The binder covered the N-terminal edge of a leucine-rich repeat protein from Photobacterium, a surface of loops and a short strand where hydrophobic side chains lie among polar and charged ones. All structures and binding outcomes described here were predicted by computation, not measured.

Target sequence: MTLPNPLHVKGNLNLENSDINYLPGVVRVDGNLNLAYSNIVLLPKKLEVAGYLNLAHTKITRLSPYLKIPGDLSLIGMPITQLPPYLSVGGDLYLAHTKITELPPNITVKGDIYLGGIQLKSIPETLRVGGNIYQ

Starting sequence of the 91-residue minibinder: MSDFKKEKYKKEIEEAAEEYLEKLKGSPILQKAVEKVYQDVLSNIFNDKEKQIDLNLYGLSIFSDEDKLLYMQFYLVAQEINFEFIKDLKQ

Predicted starting complex, target first:
């Protein structure tokens, strides 16, 4: 399936449990983007999301170093071992069932971080978290 | 907004929905998705709502790529009609 490029969805885009492997190179979603349980392997080079981004149980192994999400970001069950070094999350960050062992010192999370039982080596003292870190 | 202007937008979305329902006559589930988007735009028009229209494409590959593309094309048309309606509503 070939989607328009650029793709601009003015509302929410829900592709949960879809067979999509990729999106166009330029995507703007003025609401929430739900890709959970899809076959997606790579995010667009230019991705703008105004709300939450749900990547739970996707096969994505690489995220942009400067990924910025105004709402919540769910990475639950992803095969990643490292967060983007300059990740910016305006809401809550969900990390359960990942292989992450540390939080980069330059990330920003305005809400809570939900580890869901993953074990961190350490938590940087300069970490910018607006809420709490829940085990 | 005047009834005359609401009728213009109603006709635009109705004609678009009829076109894509015909193109999707082999795919009843996607026809229902088209009808849902159509009804959401109508609800905005009749109730002076400024809500953007969501794009939902659930499930696995039970649909052909051609049919998924047709639904996406209708969504984009409906989104433009809804955007123009909202712009006129705010005038």
């Amino acid at each position: 399936m070939t989607l328009p490029n650029p793709l601009h969805v003015k509302g929410n885009l829900n592709l949960e449990n879809s067979d999509i492997n990729y999106l166009p190179g330029v995507v703007r979603v003025d609401g929430n983007l739900n890709l959970a349980y899809s076959n997606i392997v790579l995010l667009p080079k230019k991705l703008e999301v105004a709300g939450y981004l749900n990547l739970a149980h996707t096969k994505i192994t690489r995220l942009s170093p400067y990924l910025k999400i105004p709402g919540d970001l769910s990475l639950i069950g992803m095969p990643i071992t490292q967060l983007p070094p300059y990740l910016s999350v305006g809401g809550d960050l969900y990390l359960a069932h990942t292989k992450i062992t540390e939080l980069p010192p330059n990330i920003t999370v305005k809400g809570d971080i939900y580890l869901g039982g993953i074990q961190l080596k350490s938590i940087p003292e300069t970490l910018r978290v607006g809420g709490n870190i829940y085990q | 907004m005047s009834d005359f202007k609401k009728e213009k937008y109603k006709k635009e979305i109705e004609e678009a929905a009829e076109e894509y329902l015909e193109k999707l006559k082999g795919s009843p589930i996607l026809q229902k998705a088209v009808e849902k988007v159509y009804q959401d735009v109508l609800s905005n028009i009749f109730n002076d709502k400024e809500k953007q229209i969501d794009l939902n494409l659930y499930g696995l590959s039970i649909f052909s790529d051609e049919d998924k593309l047709l639904y996406m094309q209708f969504y984009l048309v409906a989104q433009e009609i809804n955007f123009e309606f909202i712009k006129d509503l705010k005038q």

The starting design met this surface with a long loop and its third helix. Each candidate was built from the best design so far, called the parent, and compared with it.

## Candidate 1: D65P+L69Y+Q79M

In the binder's third helix, Asp65 hydrogen-bonded to the backbone of target Met1, Leu69 grazed target Met1 and Thr2, and Gln79 bonded to the backbone of target His8 and Lys10. With D65P+L69Y+Q79M installed, the binder was predicted to be far inferior. No reliable pose emerged. Proline can strain a helix and methionine cannot reproduce glutamine's hydrogen bonds, but no replacement could be blamed individually.

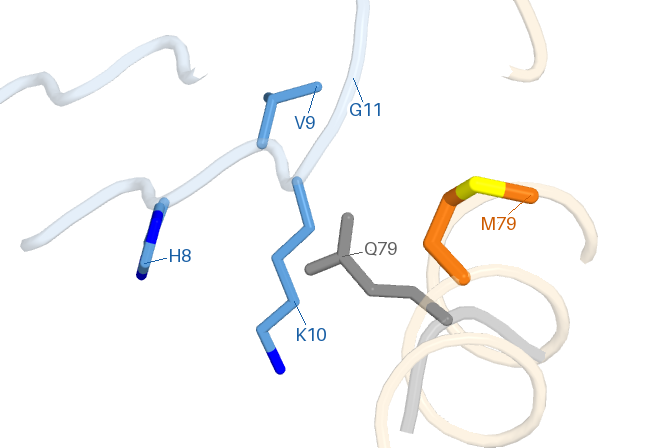
Q79M, with the old side chain in gray, the new one in orange, and target His8, Val9, Lys10 and Gly11 in blue. These views use one predicted model apiece and draw its polar contacts as dashes; a bond that most other predictions lack is treated as absent in the text.

## Candidate 2: G59N+Q79Y

Gly59 in the binder's loop skimmed target Glu16 through Asp19, while binder Gln79, besides its hydrogen bonds, leaned on target Val9 and Lys10. The computed outcome for G59N+Q79Y, relative to the parent, was a large loss. The binder could not be placed with confidence, and either added bulk could have been responsible.

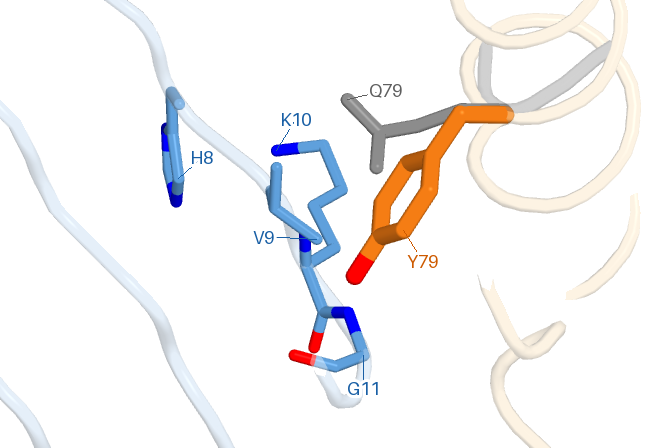
Q79Y laid onto the parent's pose, beside target His8 through Gly11.

## Candidate 3: Q52D

Q52D altered a loop glutamine that rested against target Lys10. The prediction marked it as probably a much worse binder. No convincing complex formed, so contacts offered no explanation, but an acid near that lysine was evidently no guarantee of a useful salt bridge.

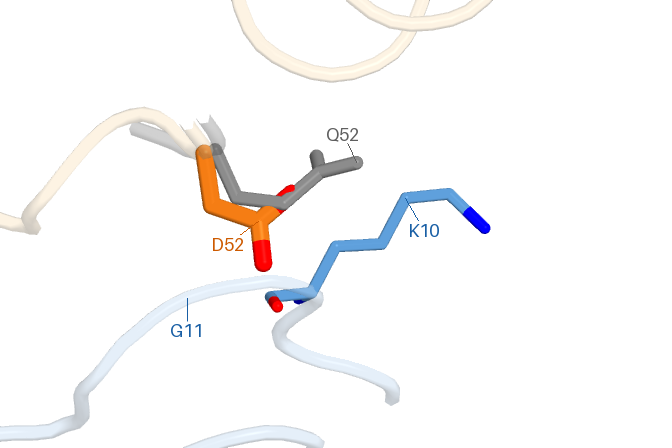
Q52D laid onto the parent's pose, near target Lys10 and Gly11.

## Candidate 4: Q79Y

Q79Y alone replaced the helix glutamine that bonded to the backbone of target His8 and Lys10. Checked in silico, it looked like a severe downgrade, with no dependable pose. A slim amide probably suited this exposed backbone better than a bulky ring.

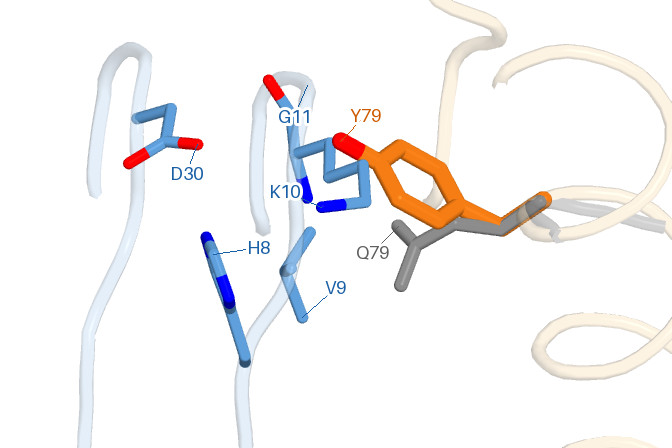
Q79Y laid onto the parent's pose, with target His8 through Gly11 and Asp30.

## Candidate 5: L57P+D65E

Binder Leu57 paired its backbone with target Asn14 and touched target Leu15, while binder Asp65 held target Met1. With L57P+D65E installed, the binder was expected to be much inferior. Its placement was uncertain. Proline lacks a backbone NH and may have disrupted the loop's pairing, though D65E could also have contributed.

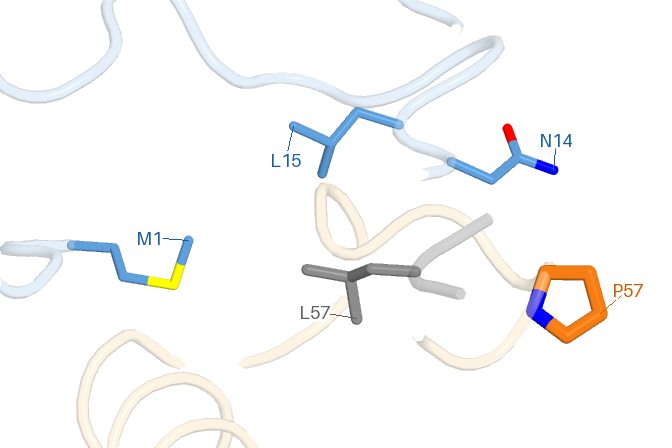
L57P laid onto the parent's pose, with target Met1, Asn14 and Leu15.

## Candidate 6: Q52G+S61N

In the binder's loop, Gln52 lay against target Lys10 and Ser61 against target Asp19. The predicted outcome for Q52G+S61N was a large gain, and this candidate became the parent.

Binder Asn61 hydrogen-bonded to the backbone of target Asn17 and Asp19, while Gly52 made almost no contact. Binder Asn56 and Tyr58 picked up target Asn14 and Asn17, respectively, and binder Tyr75 left target Val9. Asparagine's reach and glycine's flexibility may both have helped seat the loop.

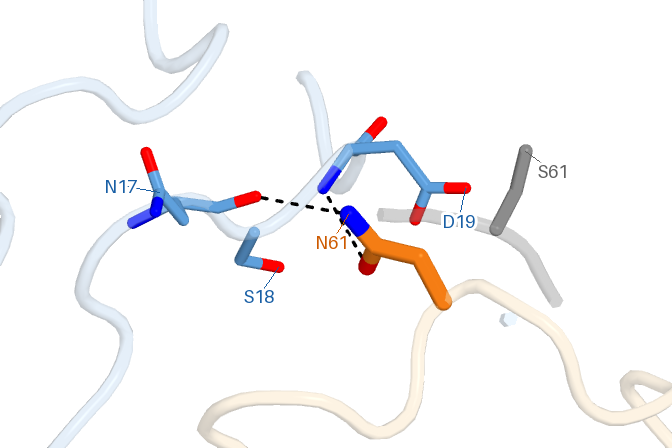
S61N beside target Asn17, Ser18 and Asp19.

## Candidate 7: N61K+E80Q+F83D

Binder Asn61 held the backbone of target Asn17 and Asp19. On the helix, Glu80 formed a salt bridge with target Lys10, which binder Phe83 also touched. N61K+E80Q+F83D was modelled as probably a neutral change and was not kept.

Binder Lys61 merely touched target Asp19, and binder Asp83 took over the salt bridge. The loop gained backbone bonds to target Gly11 and Asn14, but binder Asp65 released target Met1. Gains and losses may have cancelled.

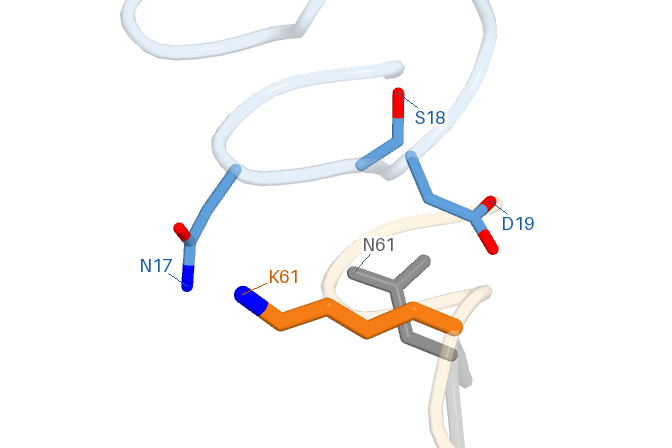
N61K beside target Asn17, Ser18 and Asp19.

## Candidate 8: N61R

N61R lengthened the loop side chain that sat against target Ser18 and Asp19. Checked in silico, it looked like a major downgrade. Arginine made hydrogen bonds to target Asn17, Ser18, Tyr37 and Asn39, but binder Tyr58 lost target Asn17 and binder Asp65 lost target Met1. The contacts did not clearly explain the drop, since the Lys61 candidate had also lost the latter contact.

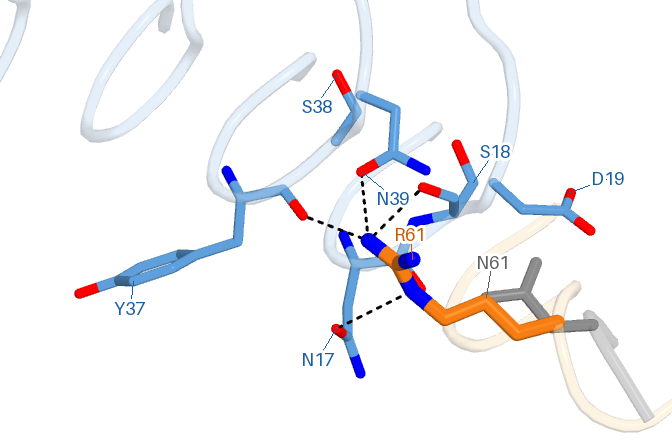
N61R with target Asn17 through Asp19 and Tyr37 through Asn39.

## Candidate 9: G52S+N56D

Binder Gly52 only brushed target Lys10 and Gly11, and binder Asn56 hydrogen-bonded to target Asn14. With G52S+N56D installed, the binder was predicted to be inferior. Yet Asp56 kept the old contact, Ser52 bonded to the backbone of target Lys10, and the helix gained packing against target Pro4 and Val9. The cost, not apparent from contacts, may have come from lost flexibility or added charge.

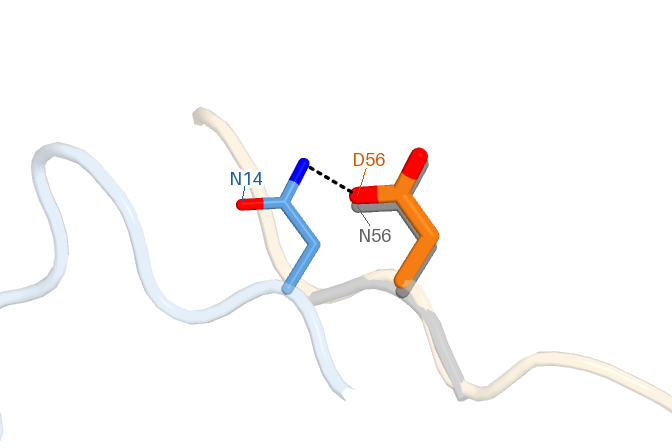
N56D beside target Asn14.

## Candidate 10: N61R+Q79K

Both binder amides gripped target backbone, Asn61 at Asn17 and Asp19, and Gln79 at His8 and Lys10. Against the parent, the computed outcome for N61R+Q79K was a heavy loss, without a trustworthy pose. N61R had been damaging alone, so the effect of Q79K remained unclear.

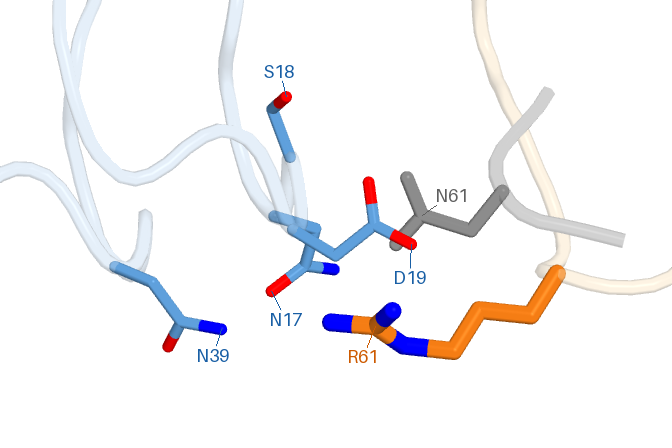
N61R laid onto the parent's pose, with target Asn17, Ser18, Asp19 and Asn39.

## Candidate 11: G52E

G52E replaced the loop glycine that scarcely reached target Lys10 and Gly11. The prediction read as probably a far worse binder. Glutamate lay against target Lys10 without a salt bridge, and binder Asn56 lost target Asn14, to which binder Tyr58 shifted from target Asn17. A side chain here probably disturbed the loop's fit, consistent with the glutamine, aspartate and serine variants.

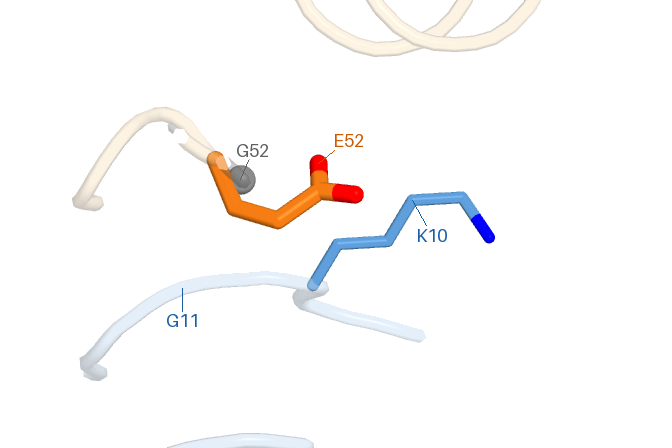
G52E near target Lys10 and Gly11.

## Candidate 12: M72F

In the parent, Met72 of the third helix rested on target Met1. Checked in silico, M72F looked like a downgrade. The ring reached target Leu3, Pro4 and Leu7, but its rigid bulk may have kept the helix from settling closely.

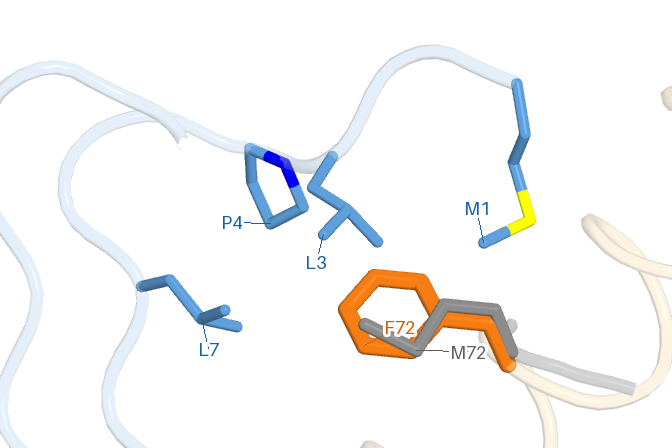
M72F among target Met1, Leu3, Pro4 and Leu7.

## Candidate 13: D54M

Asp54 in the binder's loop hydrogen-bonded to both the backbone and side chain of target Asn12. With D54M installed, the binder was expected to be markedly inferior. No credible pose remained, probably because methionine could not supply this polar anchor.

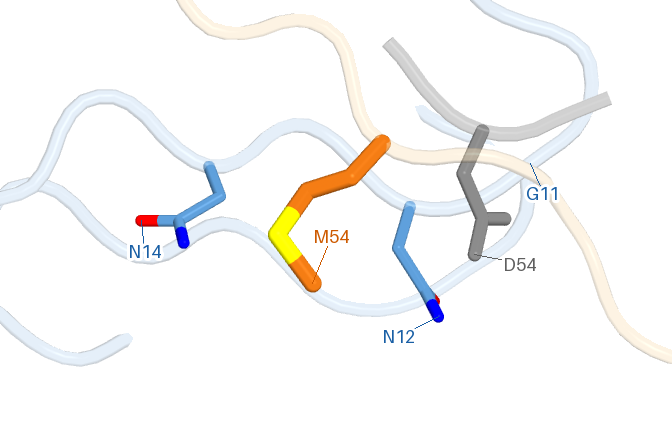
D54M near target Gly11, Asn12 and Asn14.

## Candidate 14: M72V

M72V shortened the helix side chain that touched target Met1. The predicted outcome was a large gain over the parent, and the replacement was carried forward. Valine nestled against target Leu3, and binder Tyr75 regained target Val9. A compact hydrophobic group seemed to seat the helix better than methionine or phenylalanine.

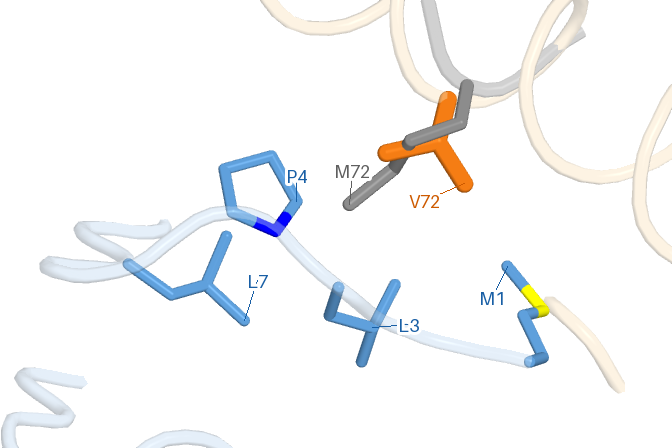
M72V among target Met1, Leu3, Pro4 and Leu7.

## Candidate 15: Y58S+Y75F+F83D

Binder Tyr58 lay on target Glu16 and Asn17, while the helix's Tyr75 and Phe83 met target Val9 and Lys10, respectively. Y58S+Y75F+F83D was modelled as probably a better binder and became the parent.

Binder Ser58 bonded to the backbone of target Asn14 and Glu16, Phe75 stayed on target Val9, and Asp83 took the salt bridge to target Lys10 from binder Glu80. Binder Ile53 also paired with target Gly11, and packing on target Leu3 and Pro4 grew. Closer backbone pairing plausibly helped, although no replacement was tested alone.

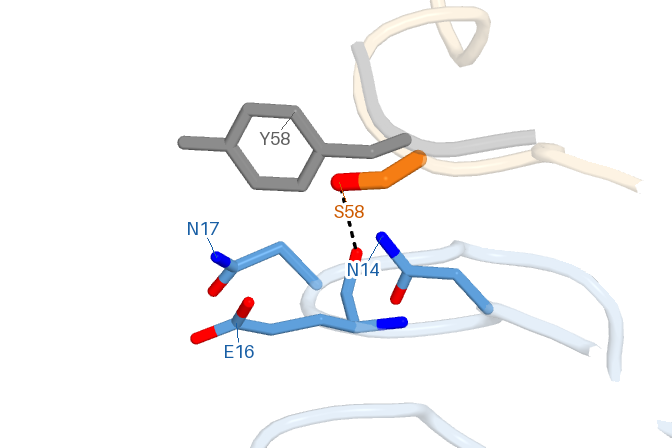
Y58S beside target Asn14, Glu16 and Asn17.

## Candidate 16: S58L+V72L+F75I

Binder Ser58 bonded to target Asn14 and Glu16, while the helix's Val72 covered target Leu3 and Pro4 and its Phe75 covered target Val9. Checked in silico, S58L+V72L+F75I looked like a steep downgrade, and the pose was unresolved. Losing serine's hydroxyl or reshaping the helix's hydrophobic face could each have hurt.

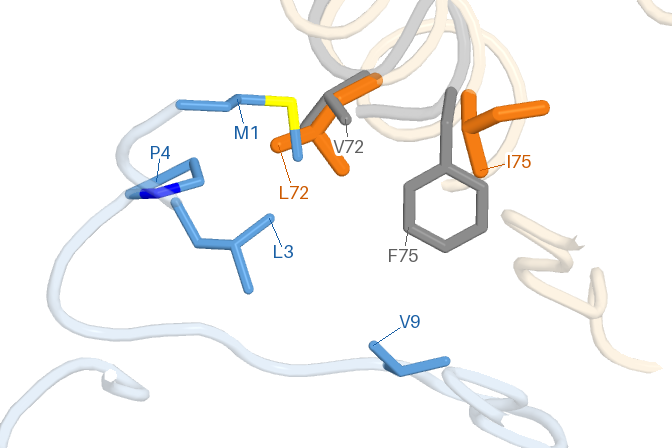
V72L+F75I with target Met1, Leu3, Pro4 and Val9.

## Candidate 17: N56I+L57V

Binder Asn56 and Leu57 both hydrogen-bonded to target Asn14, and the leucine also touched target Leu3 and Leu15. With N56I+L57V installed, the binder was predicted to be far inferior, with no well-defined complex. Isoleucine lacks the amide and valine has less reach, so either may have loosened the loop.

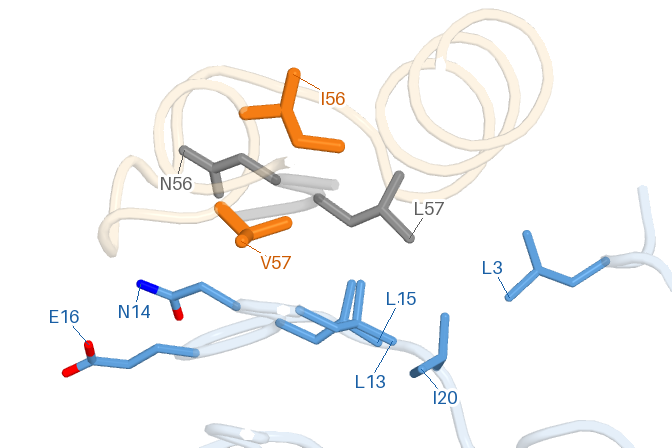
N56I+L57V with target Leu3, Leu13 through Glu16, and Ile20.

## The best design and what the target favored

Candidate 15 was best overall, carrying Q52G+Y58S+S61N+M72V+Y75F+F83D, and was predicted to bind far better than the start, in a confidently modelled pose.

Final sequence: MSDFKKEKYKKEIEEAAEEYLEKLKGSPILQKAVEKVYQDVLSNIFNDKEKGIDLNLSGLNIFSDEDKLLYVQFFLVAQEINDEFIKDLKQ

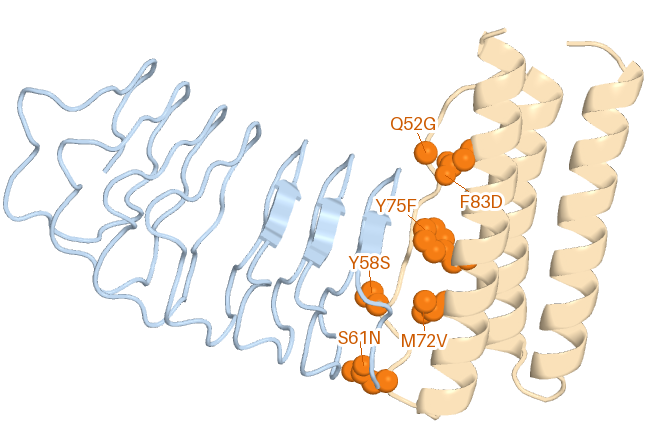
The final complex, with the target in pale blue, the binder in pale orange, and side chains differing from the start as orange spheres.

The predictions favored a binder loop that paired backbone to backbone with target Gly11, Asn12 and Asn14. Along it, Leu55 and Leu57 supplied hydrophobic packing, and short polar side chains (Asp54, Asn56, Ser58 and Asn61) supplied hydrogen bonds, with glycine preferred at 52. On the binder's helix, they favored compact Val72 and aromatic Phe75 over the hydrophobic patch, an amide at 79 against target backbone, and an acid at 80 or 83 for target Lys10. Binder Asp65 and Lys68 held target Met1, with the lysine also bridging to target Asp19.

Single replacements argued against acids at binder position 52, methionine at 54, arginine at 61, phenylalanine at 72 and tyrosine at 79. Proline at 57 or 65 fared poorly too, though only in combinations. Larger side chains that reached more target residues could still lose, and the predictions generally favored compact ones that let the loop lie along the target's backbone.